# Varying a minibinder against a Nocardioides SCP2 domain protein

The starting design is a 78-residue minibinder that lays two helices and their connecting loop against a mostly helical patch of its target, an SCP2 domain-containing protein from an unclassified Nocardioides.

Target sequence: MSFFANAAEVDCYVGGVLRLAAIDPCLGPQLAEASLNLRLVCSDPPACLTVGLFDPVAVGLSDDPMTVDVELACEADFLDGYFRGRHNLVEALARGEVVARGRVSKVLKLIPVIEQTFPYYRRIIAVKDRAAFTAPGAPS

Starting design: SKFEEFAVEVLSQFDKDSDDIMVEQLYSVVKKVATPKQIRRIIKKGEELIAKFKAMPGQEARVAILNKALAEMRKLLQ

Structure prediction before any mutation:
Amino acid sequence: MSFFANAAEVDCYVGGVLRLAAIDPCLGPQLAEASLNLRLVCSDPPACLTVGLFDPVAVGLSDDPMTVDVELACEADFLDGYFRGRHNLVEALARGEVVARGRVSKVLKLIPVIEQTFPYYRRIIAVKDRAAFTAPGAPS
Amino acid sequence: SKFEEFAVEVLSQFDKDSDDIMVEQLYSVVKKVATPKQIRRIIKKGEELIAKFKAMPGQEARVAILNKALAEMRKLLQ
Repeated sequence: MSFFANAAEVDCYVGGVLRLAAIDPCLGPQLAEASLNLRLVCSDPPACLTVGLFDPVAVGLSDDPMTVDVELACEADFLDGYFRGRHNLVEALARGEVVARGRVSKVLKLIPVIEQTFPYYRRIIAVKDRAAFTAPGAPS
Repeated sequence: SKFEEFAVEVLSQFDKDSDDIMVEQLYSVVKKVATPKQIRRIIKKGEELIAKFKAMPGQEARVAILNKALAEMRKLLQ
């Protein structure tokens, strides 16, 4: 069973951490320096996030077939694991767990900046982890 | 192999705007997952890229960053 129930959850948590980073006075400018459009496409559940790393940084669900600089494709569970700090993105790219199309080298430059978002993700995803633990019908 | 193709693709995308962070990220994965035979093949392909770009005007910065990346990879063969 996949961790995220639907695309809205992927946007809420994965999109959410990127939106939080976008307004952070330290991380936001570093994200915008990338000057690149990125598409995150996942499965189980299917979701497509567009990430515009410009000033201002913009993140959201999109079904628009716009041209991007880099597309990254993976399972949605990988995104959760990655933002929890459980995966190395370059290793995942190298072994095909994440499939990249386009300017992959530019993603490498982003990795140190994105890793600074992991503490934010762990805080916001804890809301979902606690809700699952206290779901109706479950012992508290 | 898929890994060698990935590494060569990344090297081919390096340009004047590439920096040490990109070199370090590529080096770290090569160090972790590549065999000595794969590293030698990646280096050979990188040398071919360098030779190509040395023959072209205005590619000095690209050649420099490629040389830096290959120098790091050669250390893995010691």

On the binder's first helix, F3 and F6 cover a nonpolar surface formed by target V90, L93 and A94, while Q13 hydrogen-bonds to the target stretch from G102 to S105. In the binder's loop, D17 and D19 engage target K109. The second helix runs from I21, against target P112, to K32, which forms a salt bridge with target E91.

All structures here are predicted, and every shift in binding is computed from them rather than measured. Each mutant is built on the running best and compared with it.

## L26→K

What does a lysine do at position 26 of the second helix? The modelled interaction gets much weaker. L26 has no steady contact with the target, yet the mutant cannot be placed with confidence. The leucine may support the binder's own nonpolar packing, where a charge would be costly.

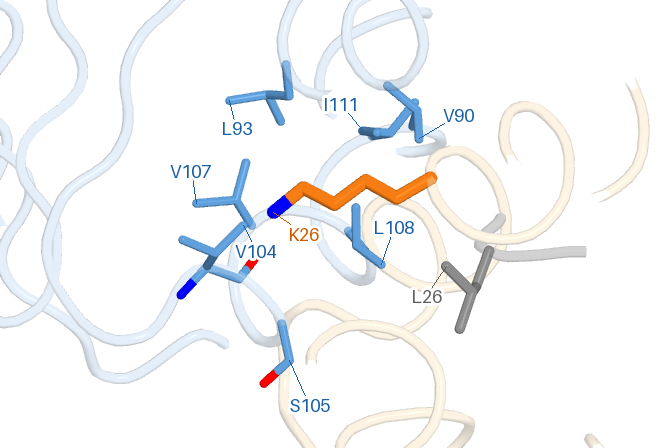
L26→K overlaid on the earlier pose, with the old side chain gray, the new one orange and target residues, including V90, L108 and I111, blue. Only one of the repeated predictions is pictured each time, with dashes for its possible hydrogen bonds; the text follows the consensus of the predictions, so the two can differ.

## F3→V

How does a smaller side chain fare at the start of the first helix? It is predicted to boost binding greatly, and this mutant becomes the running best. Valine rests on target A94 as phenylalanine did, and adds a backbone-to-backbone hydrogen bond with it. Elsewhere, binder E9 now meets target V104, and binder V33 meets target R95. Removing the bulky ring may let both helices settle closer.

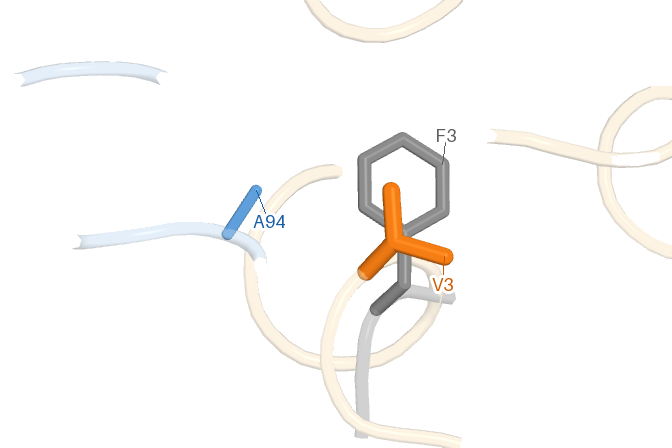
F3→V beside target A94.

## I21→N

What if I21, on the second helix, becomes a polar asparagine? Predicted affinity stays about level, and the change is not kept. Isoleucine lies against target P112, which asparagine only grazes. Binder Q25 gains a hydrogen bond to the backbone of target L108, while binder F14 leaves target S105 and binder D19 loses its packing and salt bridge with target K109. These shifts may roughly cancel.

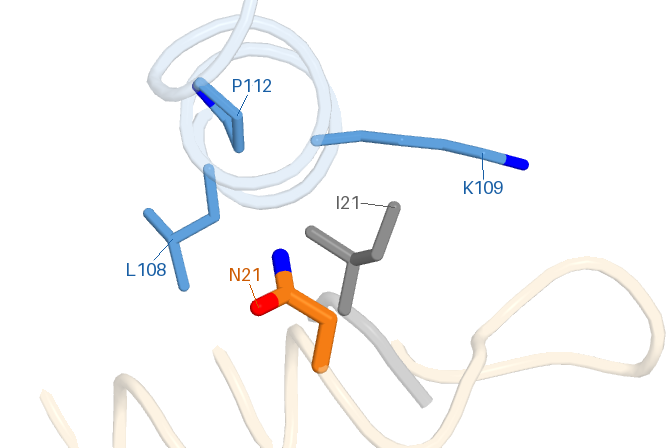
I21→N near target L108, K109 and P112.

## Q13→E

Can glutamate stand in for glutamine on the first helix? The calculation strongly disfavors it. E13 keeps the hydrogen bonds to target V104 and S105 and gains a salt bridge and a backbone hydrogen bond with R103. However, the bond to the G102 backbone disappears, and binder F14 loses contact with S105. Glutamine's amide can both donate and accept hydrogen bonds, whereas a carboxylate only accepts, so the missing donor may matter more than the new charge pair.

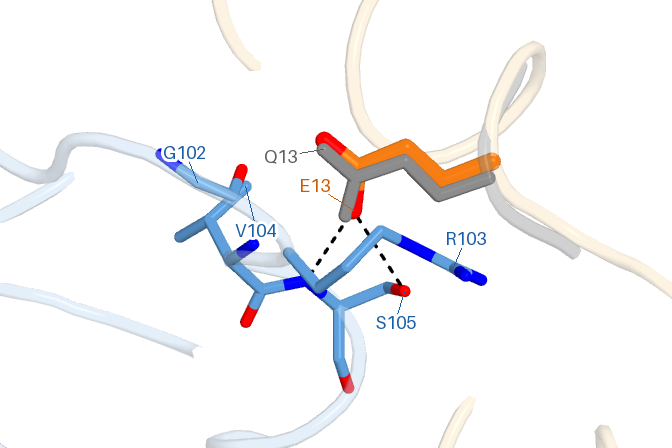
Q13→E with target G102, R103, V104 and S105.

## Q13→I

What about a branched, nonpolar isoleucine at the same position? Predicted affinity decreases sharply, and no reliable binding arrangement emerges. Isoleucine's side chain cannot reproduce glutamine's hydrogen bonds to target G102, V104 and S105, which probably leaves polar groups there without partners.

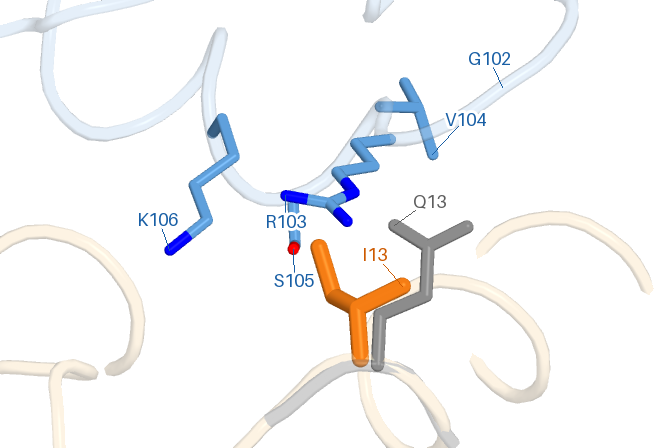
Q13→I overlaid on the earlier pose, beside target G102 through K106.

## Q13→L

How does leucine, which is closer to glutamine in shape, compare? It too is predicted to diminish binding greatly, leaving the binder's placement uncertain. This suggests that filling the space beside target R103 and S105 is not enough without the amide's hydrogen bonds.

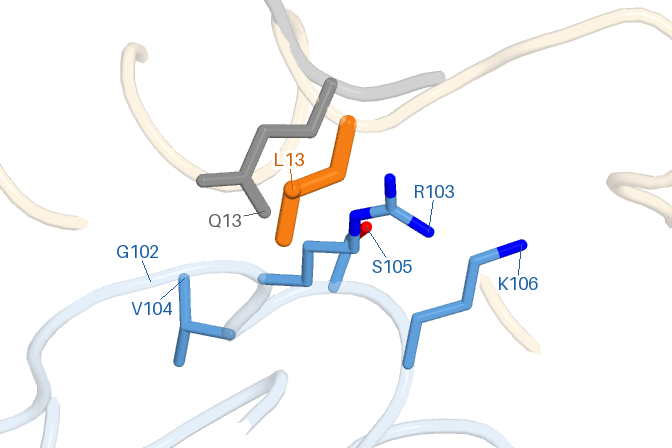
Q13→L on the earlier pose, with target G102 through K106.

## K2→W/F6→I/D15→Q

What comes of changing two first-helix residues and one in the loop? The modelled interaction becomes far weaker, with no dependable pose. In the running best, K2 lies against target R95, F6 covers V90, L93 and A94, and D15 just brushes target K106. Losing the broad ring of F6 is a plausible cause, but the three changes cannot be separated.

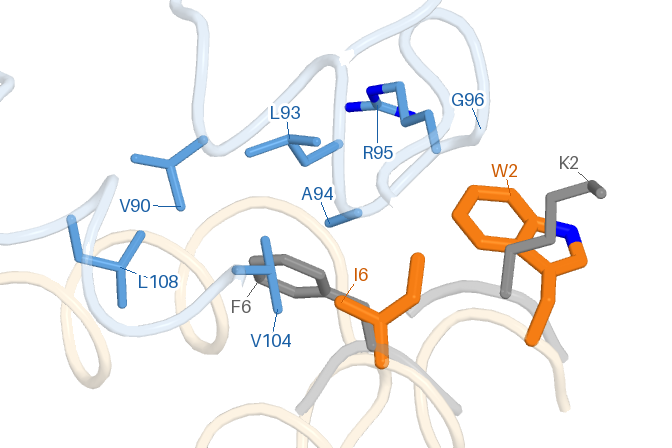
F6→I and K2→W on the earlier pose, near target V90, L93, A94 and R95.

## F6→V/V10→Y/K32→R

Suppose position 6 shrinks, position 10 grows and K32 becomes arginine: how does the design respond? The combination is heavily disfavored by the calculation, which finds no convincing fit. Valine may cover less of the target's V90, L93 and A94 than F6, and tyrosine may crowd target L108, where V10 sits. Arginine retains the charge that K32 pairs with target E91, though its separate effect is unknown.

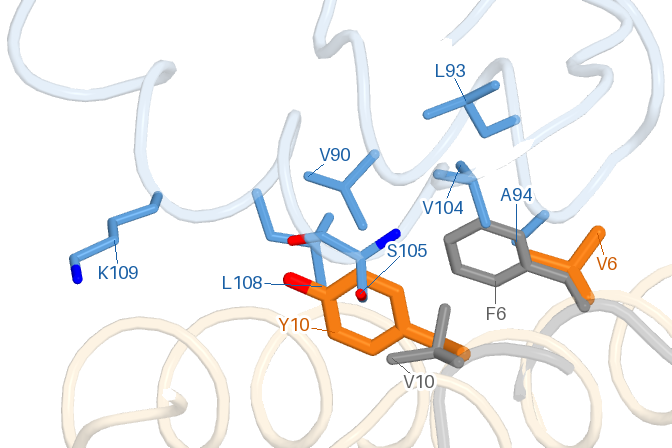
F6→V and V10→Y on the earlier pose, facing target V90, L93, A94 and L108.

## V29→H

What happens with histidine at position 29 of the second helix? Predicted affinity falls steeply, and the complex is no longer modelled with confidence. V29 sits against target V90 and E91, and a larger, more polar ring probably fits that space poorly.

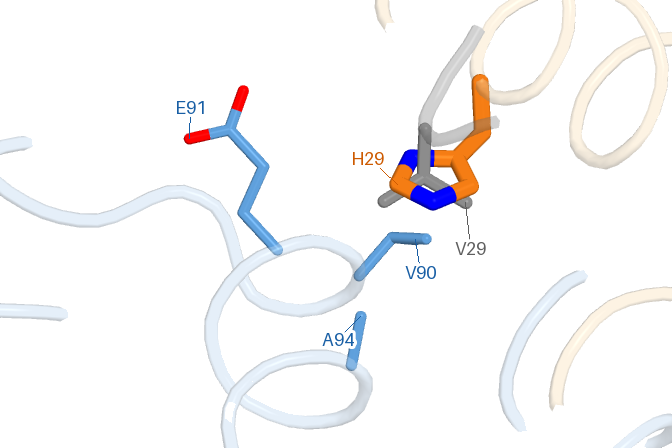
V29→H beside target V90, E91 and A94.

## F14→Y

Does adding a hydroxyl to the loop's F14 make a difference? Yes, the modelled interaction gets weaker. Phenylalanine leans on target S105, while tyrosine holds no consistent target contact. The hydroxyl may force the ring to shift, though that lost contact alone is an incomplete explanation, since I21→N also loses it at no net cost.

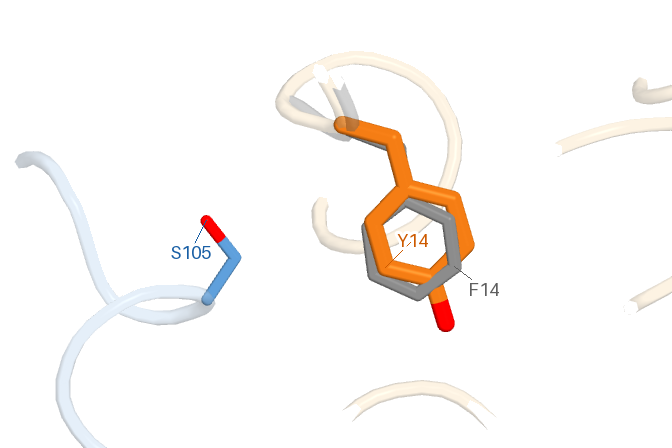
F14→Y with target S105.

## F6→D/Q13→M/K32→R

How do aspartate at 6, methionine at 13 and arginine at 32 work together? They are predicted to diminish binding severely, and no trustworthy pose results. Aspartate brings a charge to the nonpolar target patch under F6, and methionine lacks the amide that Q13 offers the target backbone. Either could be responsible, and a contribution from arginine near target E91 cannot be excluded.

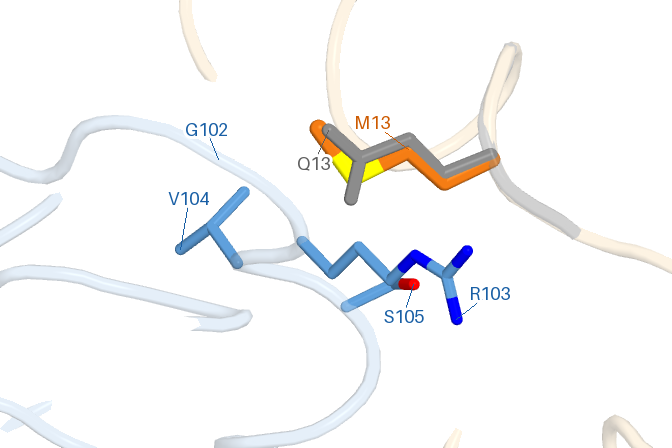
Q13→M on the earlier pose, beside target G102 through S105.

## I21→L

What follows from swapping I21 for its isomer, leucine? Predicted affinity decreases. Leucine keeps the contact with target P112 and also reaches K109, so the contacts do not explain the decline.

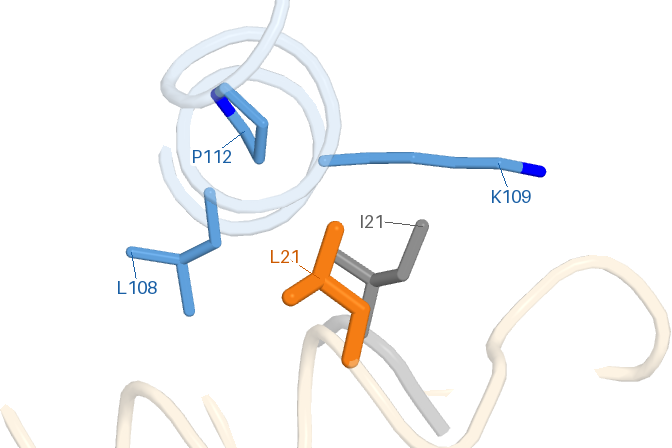
I21→L near target L108, K109 and P112.

## V29→A

What does trimming V29 to alanine do? The modelled interaction gets stronger, and the change joins F3→V in the running best. Alanine still touches target V90 but leaves E91, and binder K32 loses its salt bridge to E91. In exchange, binder I21, M22 and V33 gain contacts with target K109, L108 and A94, respectively. A small side chain may let the second helix seat more closely, which also fits the histidine result.

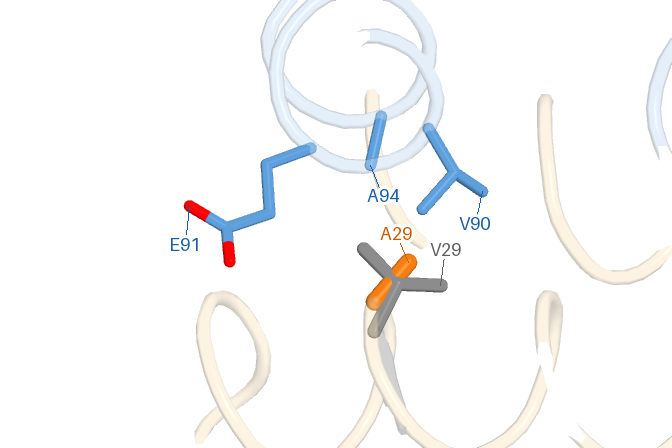
V29→A beside target V90, E91 and A94.

## F6→L/V10→N/V33→K

What is the effect of leucine at 6, asparagine at 10 and lysine at 33? The calculation disfavors the trio by a wide margin and cannot settle on a placement. All three original side chains are nonpolar: F6 covers the patch around target L93, V10 meets target L108, and V33 lies against target E91, A94 and R95. The changes probably erode that packing, and lysine may repel R95, but none is tested alone.

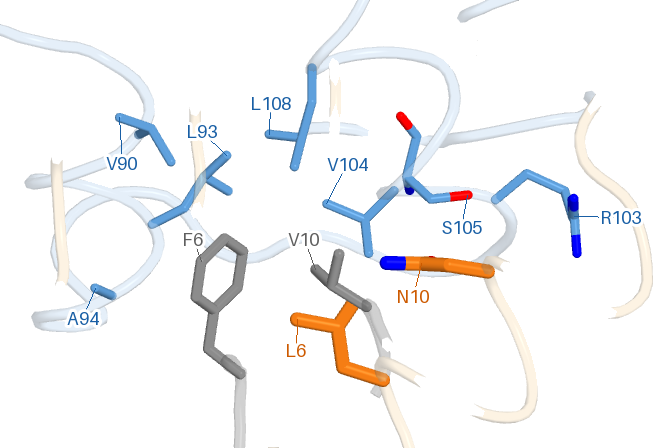
F6→L and V10→N on the earlier pose, near target V90, L93, A94 and L108.

## F6→Y/D19→F/K32→A

How does tyrosine at 6 fare when the charged D19 and K32 also turn nonpolar? Predicted affinity drops a long way, and the binding geometry becomes uncertain. Tyrosine adds a hydroxyl near the target's nonpolar V90 and L93, phenylalanine cannot keep D19's salt bridge to target K109, and alanine shortens the side chain resting on target E91. Their individual shares are unknown.

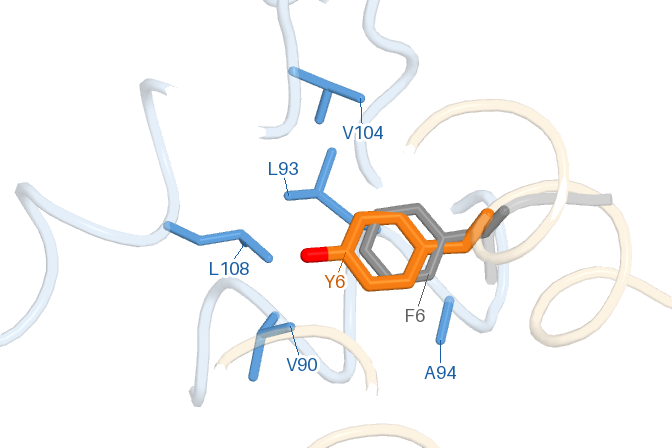
F6→Y on the earlier pose, with target V90, L93, A94, V104 and L108.

## F6→W/Q13→H/S28→M

What if positions 6, 13 and 28 all take bulkier side chains? The modelled interaction weakens greatly, with no well-defined pose. Tryptophan may overfill the site of F6, histidine may miss Q13's hydrogen bonds to the target backbone, and methionine adds bulk where S28 only skims target V90. Any of these could contribute.

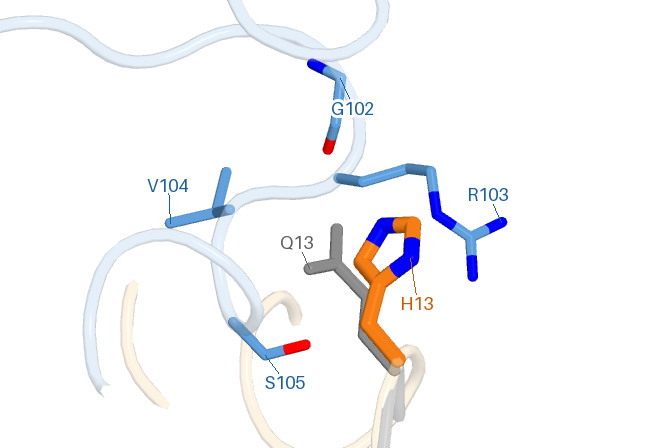
Q13→H beside target G102, R103, V104 and S105.

## D19→N/I21→N/Y27→V

What do asparagines at 19 and 21 do alongside valine at 27? The set is favored by the calculation, and all three changes enter the running best. N19 gives up the salt bridge and only brushes target K109, N21 leaves K109 and barely reaches target P112, and position 27 has no steady target contact before or after.

Binder Q25 gains packing on target V90 and a hydrogen bond to the L108 backbone, and binder A29 reaches target E91. Meanwhile, binder V10 and F14 lose their contacts with target L108 and S105, and Q13 loses a backbone hydrogen bond to target R103. The second helix may be seated better, but the contacts do not clearly explain the gain. I21→N alone was neutral in an earlier design, and no single change can take the credit.

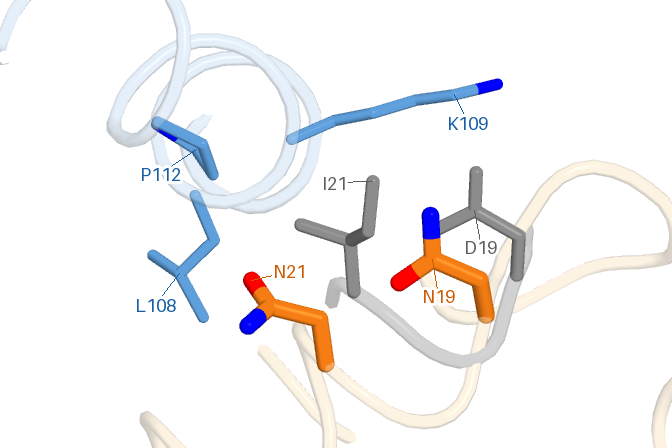
I21→N and D19→N near target L108, K109 and P112.

## V33→W

How does a large tryptophan do at position 33 of the second helix? It is predicted to diminish binding, so valine stays. V33 rests on target A94 and R95, whereas tryptophan keeps R95 and trades A94 for E91. Binder D15 gains a salt bridge with target K106, apparently too little to offset what may be a poorer fit for the ring.

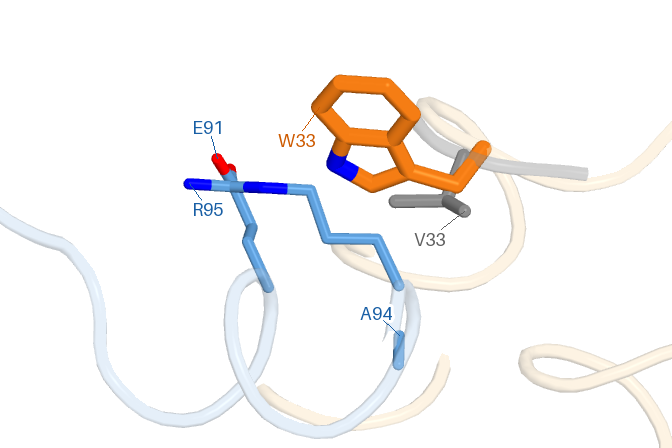
V33→W beside target E91, A94 and R95.

## The design with F3→V/D19→N/I21→N/Y27→V/V29→A

The best design of the series carries these five changes. Its interface is modelled with confidence, and its predicted binding is much stronger than that of the start.

Final sequence: SKVEEFAVEVLSQFDKDSNDNMVEQLVSAVKKVATPKQIRRIIKKGEELIAKFKAMPGQEARVAILNKALAEMRKLLQ

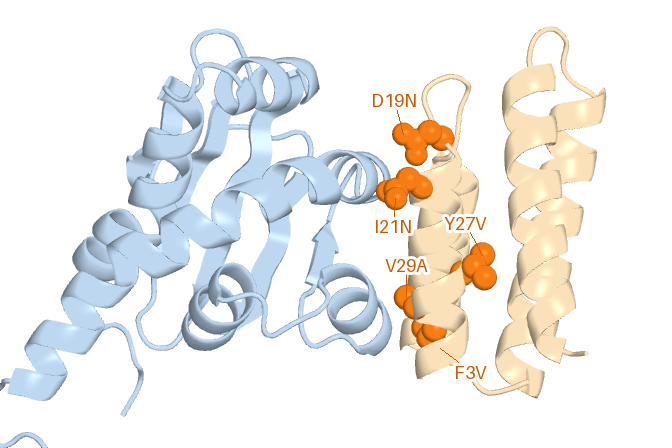
The whole final complex, with the target pale blue, the binder pale orange and the side chains that differ from the start as orange spheres.

## What this target wants from a binder

The predictions favor glutamine at binder position 13, where its amide hydrogen-bonds to the target's G102, V104 and S105. Glutamate, isoleucine and leucine each do far worse. They also favor keeping F6 over target V90, L93 and A94, although every replacement there comes with other changes. Binder M22 and Q25 cover the region around target L108, and in the final model binder D15 and K32 form salt bridges with target R103 and E91.

Along the target helix from V90 to R95, compact nonpolar side chains are preferred: valine at binder positions 3 and 33, and alanine at 29. Position 21 tolerates asparagine, and the salt bridge from position 19 appears dispensable. The calculations argue against large rings at 3, 29 and 33, lysine at 26, tyrosine at 14, leucine at 21 and the loss of the amide at 13.